Interviewer: How does the starting design, a 72-residue minibinder, sit on its target, the sporulation protein YqfC from Bacillota?

Target: MGRQTLKARLSAKLAEYFELPSDVVLNLPRLVLTGDQQLVVENHRGLKLYTRTEVCLQTTIGLLTVSGEELNIKLITADQVEIDGRITRVEWKAGGEEQCSPNA

Starting design: SDYYEIEIEEFMELFREAADRNGVTFSSEEEMDDMYRRAISYVFSTLMERNPSRNWTKDDVRDYLDEFLRLQ

Predicted starting complex, target first:
């Protein structure tokens, strides 16, 4: 009950920016997580790391790290990445580009 | 699927073609999968950096796959 109220308030804030295309003006990434099975990331700035257990995306507000098992990208375009698998962690690394260094 | 959107099956085909062109072979499926994932990371990072209009073509993907594989 309280969780939907908070999300509705955040959605109302974003709707307030609709008149000024908020995603374009603020360049914010948008995440749509379906259970623990799929994450769609919109408005990314590049794919920094892609392994079976970790996907790392650059965004305007930091590095987005997606951790899990059997991670696969189903679709990737200039602004959208669809990640399937068993997702166990989604986290932001504010301001930094640590830990997403791929290294062979 | 000639759009700037690339489905995973099409990217795999382009990757295999680029590996053949550049003489890259793999000793295991794990090695190929690892290099494939690194190729995706390279190509899309490079497309985003060098093509701000986001109007990429299949030839752009081929060019950057060749660039990545030559470095391996």
């Amino acid at each position: 009950m309280g969780r939907q109220t908070l999300k509705a308030r955040l959605s109302a804030k974003l709707a307030e920016y609709f008149e000024l295309p908020s995603d374009v003006v603020l360049n914010l990434p948008r995440l749509v997580l379906t259970g623990d099975q799929q994450l769609v990331v919109e408005n990314h700035r590049g794919l920094k790391l892609y392994t079976r257990t970790e996907v790392c995306l650059q965004t305007t507000i930091g590095l987005l790290t997606v951790s899990g098992e059997e991670l696969n990208i189903k679709l990737i375009t200039a602004d959208q990445v669809e990640i399937d698998g068993r997702i166990t962690r989604v986290e932001w690394k504010a301001g930094g580009e640590e830990q997403c260094s791929p290294n062979a | 699927s000639d759009y700037y959107e690339i489905e995973i099956e099409e990217f795999m085909e382009l990757f295999r073609e680029a590996a053949d062109r550049n003489g890259v072979t793999f000793s295991s499926e794990e090695e190929m999968d690892d290099m494939y994932r690194r190729a995706i990371s390279y190509v899309f990072s490079t497309l985003m950096e060098r093509n701000p209009s986001r109007n990429w073509t299949k030839d752009d993907v081929r060019d950057y796959l060749d660039e990545f594989l030559r470095l391996q």

Designer: Mostly through its second helix. There, binder Asp33 and Arg37 meet the target around Arg52, while binder Ile40, Ser41, Phe44 and Met48 lie against the target's strands and neighbouring loops. Binder loop residues Glu5, Arg54 and Trp56 gather near target Thr77 and Ala78. All structures and binding effects here are predictions, with no binder made or tested.

Interviewer: What happens on changing the binder's arginine 37 to tryptophan?

Designer: Predicted binding is greatly reduced. Arg37 rests against target Tyr50, Thr51 and Arg52, and hydrogen-bonds to Asn72 and the backbones of Thr51 and Leu71. With tryptophan, the binder cannot be placed reliably, probably because a rigid ring cannot reproduce that network.

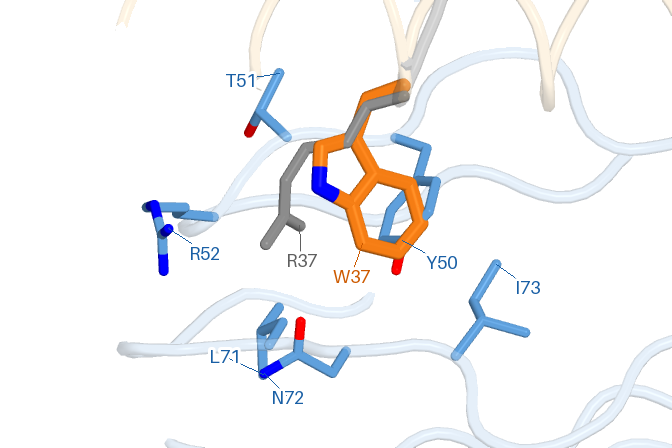
Arginine 37 (gray) to tryptophan (orange), overlaid on the earlier pose, with target residues including Tyr50, Thr51 and Asn72 in blue. In every panel, a dashed line is a polar contact in that particular model; a bond that most other predictions lack is treated as absent in the text.

Interviewer: And arginine 37 to tyrosine?

Designer: This variant is also predicted to bind far worse, and its position is uncertain. Tyrosine's hydroxyl can form hydrogen bonds, but seems a poor substitute for arginine's branched tip, which donates them in several directions.

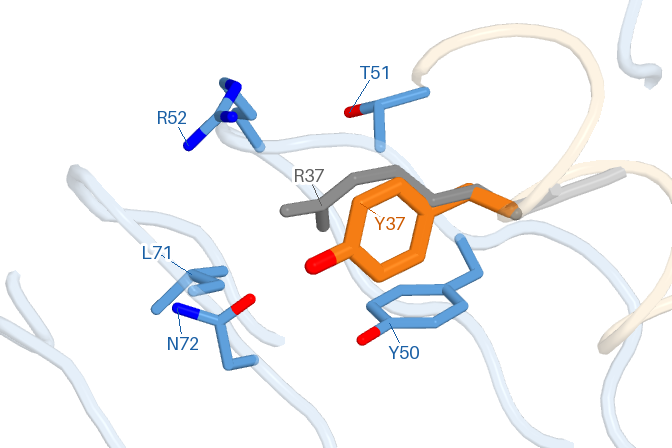
Arginine 37 to tyrosine, overlaid on the earlier pose beside target Thr51, Leu71 and Asn72.

Interviewer: What about glutamate 5 to tyrosine, in the binder's opening loop?

Designer: The modelled interface deteriorates. Glutamate touches target Thr77; tyrosine keeps that contact and adds Leu75. The contacts alone don't explain the decline.

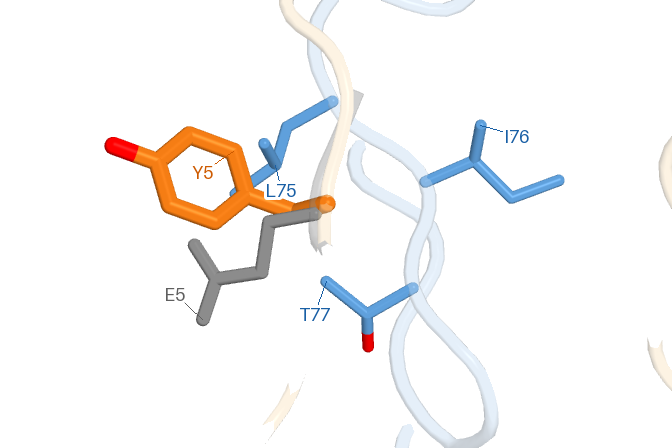
Glutamate 5 to tyrosine, with target Leu75, Ile76 and Thr77.

Interviewer: How does glutamate 5 to leucine compare?

Designer: Predicted binding is about the same as for the start. Leucine also reaches target Leu75 and Thr77, while binder Arg54 leaves target Ala78 and the like-charged Arg45. Glutamate's charge thus appears dispensable, and tyrosine's difficulty may lie in its size or shape.

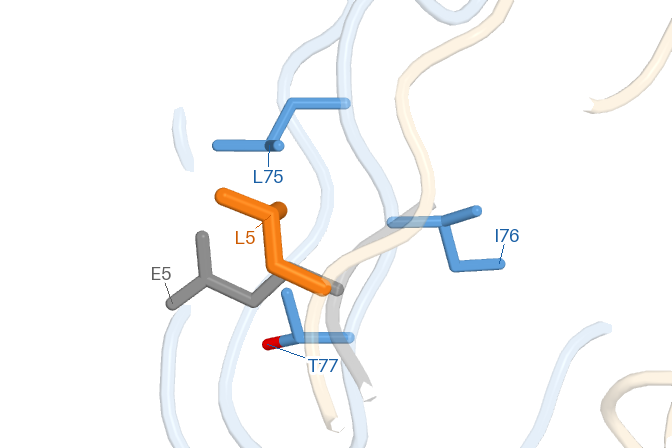
Glutamate 5 to leucine, with target Leu75, Ile76 and Thr77.

Interviewer: What does tryptophan 56 to methionine do?

Designer: It leaves predicted binding essentially unchanged. The tryptophan leans from its loop onto target Thr77 and Ala78, whereas methionine finds no lasting partner, and binder Met48 loses target His44. Those contacts seem to contribute little.

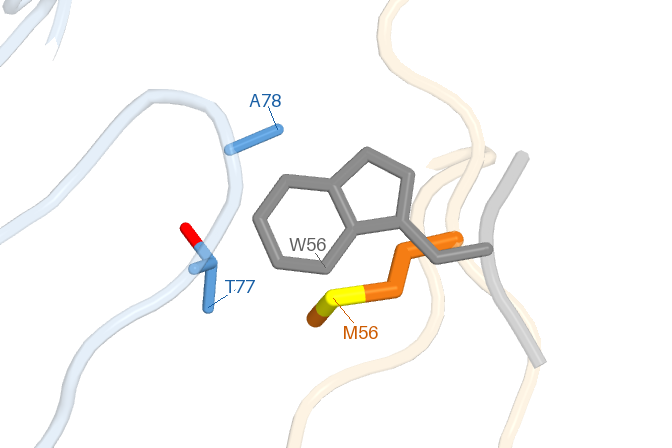
Tryptophan 56 to methionine, with target Thr77 and Ala78.

Interviewer: And phenylalanine 44 to arginine, in the second helix?

Designer: The modelled interface deteriorates sharply. Phenylalanine sits against target Ile76, and the arginine variant has no dependable placement. The likely cost is losing a hydrophobic contact and putting a charge against a nonpolar surface.

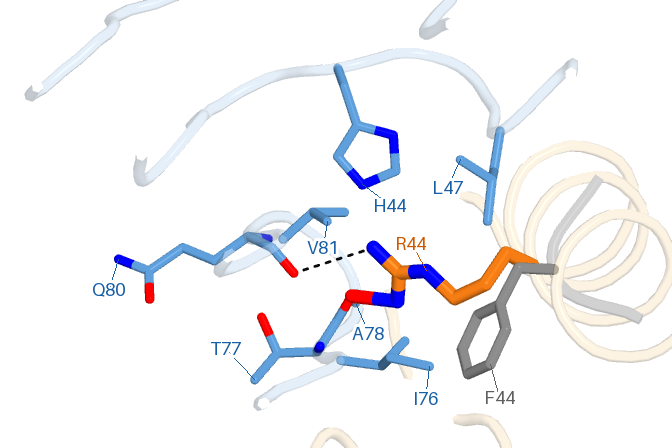
Phenylalanine 44 to arginine, with target residues including His44, Leu47 and Ile76.

Interviewer: A turn along the helix, what about methionine 48 to aspartate?

Designer: It is predicted to bind worse. Methionine spans target His44, Arg45, Gly46 and Ala78; with aspartate, no clear binding arrangement emerges. A short, charged side chain may be unable to cover that patch or make up for the water it sheds.

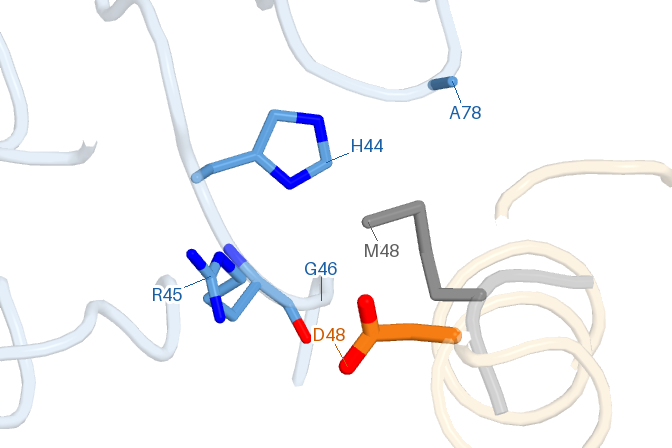
Methionine 48 to aspartate, with target His44, Arg45, Gly46 and Ala78.

Interviewer: How does aspartate 33 to valine fare?

Designer: Predicted binding falls steeply. Aspartate forms a salt bridge with target Arg52, which uncharged valine cannot do. That loss plausibly explains why the binder's position becomes uncertain.

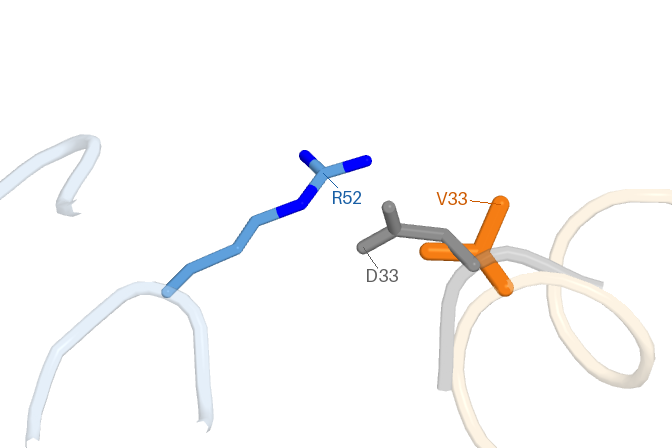
Aspartate 33 to valine, with target Arg52.

Interviewer: What about arginine 37 to leucine?

Designer: This variant is predicted to bind far worse and cannot be positioned with confidence. Leucine suits a helix, but its side chain cannot hydrogen-bond to target Thr51, Leu71 or Asn72. Together with the aromatic variants, this suggests the site needs arginine's reach and polar tip.

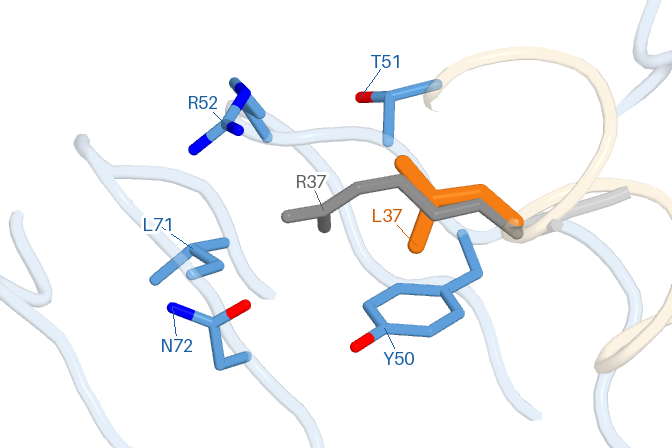
Arginine 37 to leucine, overlaid on the earlier pose beside target Thr51, Leu71 and Asn72.

Interviewer: And aspartate 33 to isoleucine?

Designer: Predicted binding is greatly reduced, again without a trustworthy placement. Like valine, isoleucine offers target Arg52 no opposite charge. Both also branch close to the backbone, which may unsettle the helix. The starting design remains the current lead.

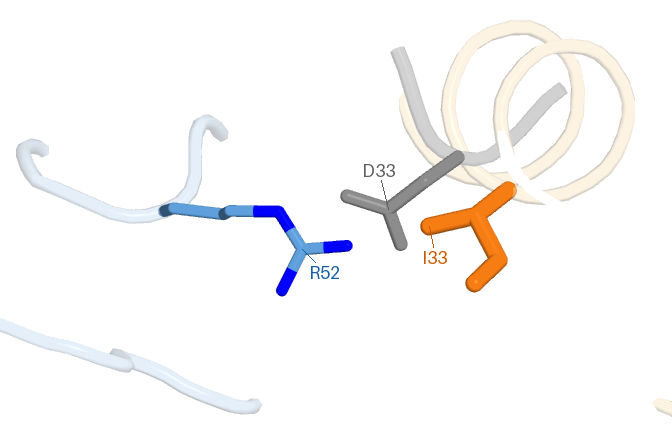
Aspartate 33 to isoleucine, with target Arg52.

Interviewer: What comes of isoleucine 6 to phenylalanine, in the opening loop?

Designer: The modelled interface improves. Isoleucine only grazes target Leu75 and Ile76, whereas Phe6 makes a backbone-to-backbone hydrogen bond with Ile76. The ring takes no part in that bond, so it presumably helps by settling the loop against the target's strand. This variant becomes the current lead.

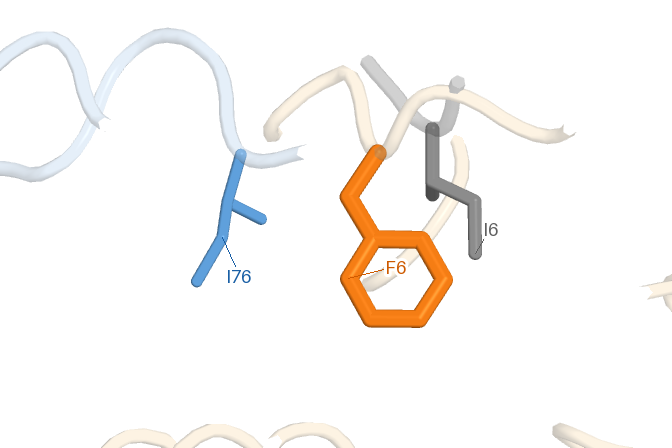
Isoleucine 6 to phenylalanine, with target Ile76.

Interviewer: On that design, what does serine 41 to valine do?

Designer: It is predicted to bind far better. Serine touches only target Leu47, while valine fits against Leu47, Lys48, Leu49 and Tyr50. Binder Phe44 also gains contact with target Leu47. A somewhat larger, nonpolar side chain probably fills the space between helix and strand more snugly. Val41 joins Phe6 in the current lead.

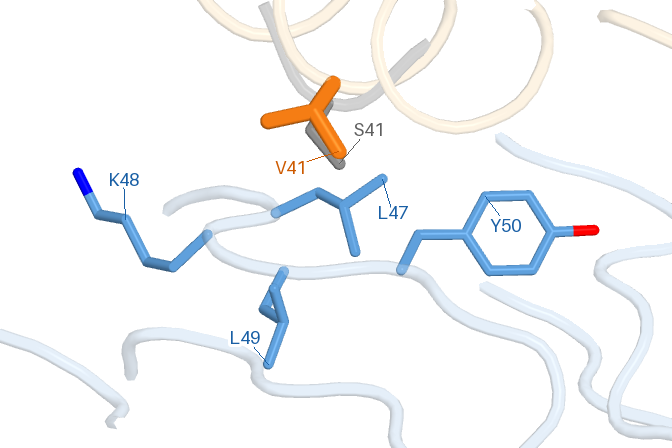
Serine 41 to valine, with target Leu47, Lys48, Leu49 and Tyr50.

Interviewer: In the first helix, what about isoleucine 8 to methionine?

Designer: Predicted binding holds about level. Isoleucine brushes target Asn72, Ile73 and Lys74. Methionine makes firmer contact with Ile73, apparently to little benefit, so Ile8 stays.

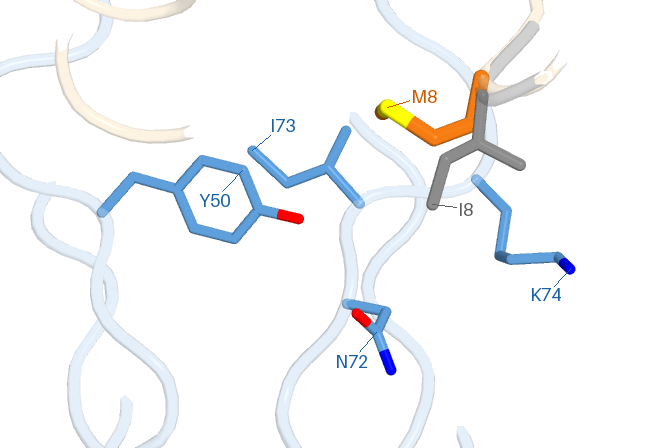
Isoleucine 8 to methionine, with target Tyr50, Asn72, Ile73 and Lys74.

Interviewer: And methionine 48 to arginine?

Designer: There is no appreciable shift in predicted binding. In the current lead, methionine touches target Arg45. Arginine lies along Arg45 and Gly46 and hydrogen-bonds to the backbones of Arg45 and Ala78. However, binder Phe6 loses its bond to target Ile76, and binder Phe44 loses target His44 and Leu47. Gains and losses may cancel, and Met48 is retained.

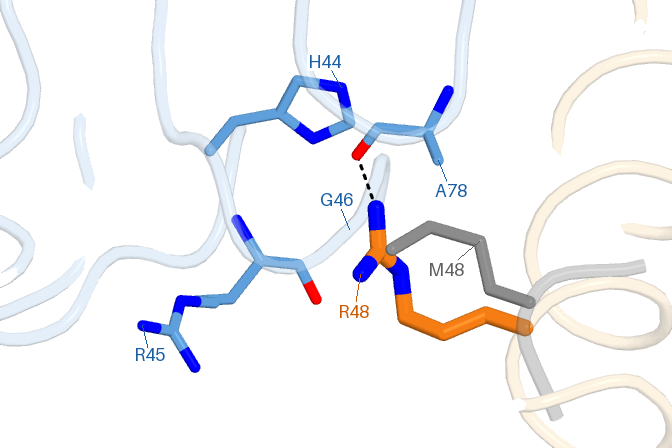
Methionine 48 to arginine, with target His44, Arg45, Gly46 and Ala78.

Interviewer: What happens with tyrosine 4 to phenylalanine?

Designer: It is predicted to bind about as well. This loop tyrosine skims target Ile76 and Thr77, and phenylalanine skims just Thr77. The hydroxyl seems unimportant, and the change is not kept.

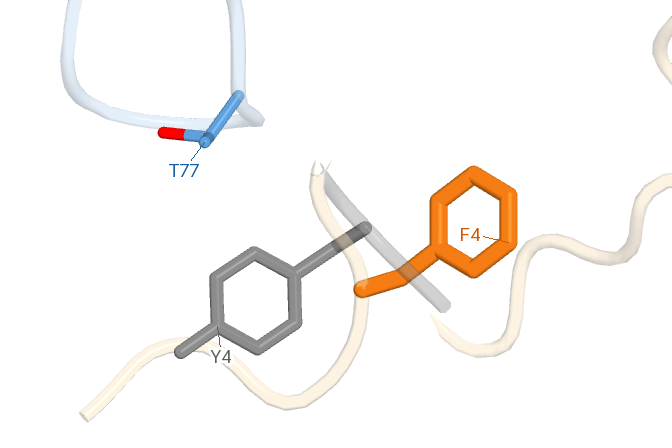
Tyrosine 4 to phenylalanine, with target Thr77.

Interviewer: How about isoleucine 8 to lysine?

Designer: Predicted binding is much the same. In place of isoleucine's light contacts, lysine touches and hydrogen-bonds to target Asn72, and its backbone bonds with that of target Lys74. Meanwhile, binder Arg37 loses its own bond to Asn72, and binder Phe44 parts from target His44 and Leu47. It looks like an even trade, and the current lead keeps Ile8.

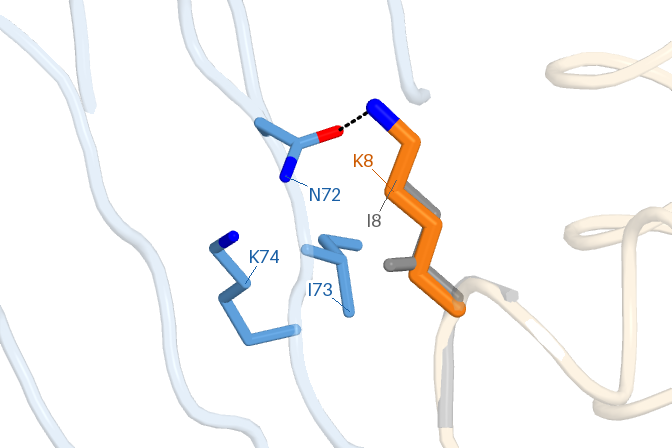
Isoleucine 8 to lysine, with target Asn72, Ile73 and Lys74.

Interviewer: And phenylalanine 11 to leucine, in the same helix?

Designer: Predicted binding is improved, and the change is kept. Phenylalanine has no persistent target contact, and leucine only just reaches target Ile76. Elsewhere, binder Tyr3 gains target Ala78 and Asp79, and binder Ile8 gains target Lys74, although binder Phe44 loses target His44, Leu47 and Thr77. The benefit may be indirect, with the smaller side chain letting the binder's opening stretch sit closer.

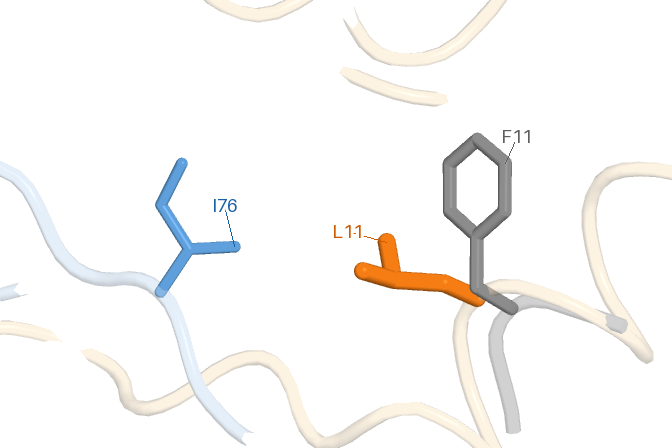
Phenylalanine 11 to leucine, with target Ile76.

Interviewer: Which design comes out best overall?

Designer: The one combining isoleucine 6 to phenylalanine, serine 41 to valine and phenylalanine 11 to leucine. It is predicted to bind far better than the start, and its interface is modelled with confidence.

Its sequence: SDYYEFEIEELMELFREAADRNGVTFSSEEEMDDMYRRAIVYVFSTLMERNPSRNWTKDDVRDYLDEFLRLQ

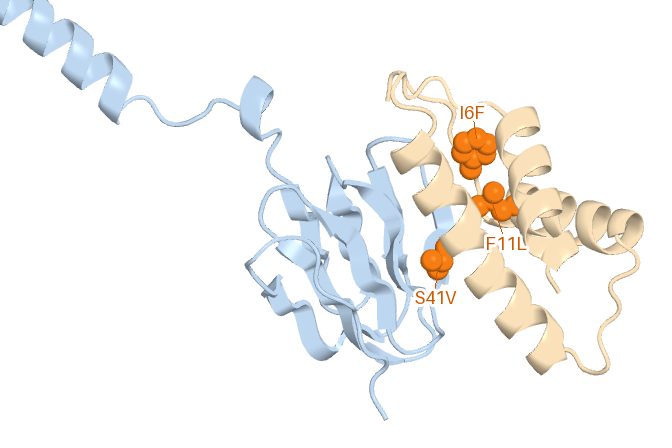
The whole final complex, with the target pale blue, the binder pale orange and side chains that differ from the start as orange spheres.

Interviewer: So what does this target want from a binder?

Designer: The predictions favor a helix with polar anchors followed by a hydrophobic face. The anchors are binder Asp33, pairing with target Arg52, and binder Arg37, hydrogen-bonding to target Thr51, Leu71 and Asn72. The face needs a compact nonpolar residue such as Val41 against the target strand from Leu47 to Tyr50, and a hydrophobic one such as Phe44 against target Ile76. They also favor binder Phe6 and Leu11, with the opening stretch making backbone bonds to target Lys74 and Ile76.

Binder position 48 accepts long side chains, methionine or arginine, while positions 4, 8 and 56 tolerate the changes described, and position 5 tolerates leucine. The predictions argue against hydrophobic or aromatic replacements for the anchors, arginine at 44, aspartate at 48 and tyrosine at 5.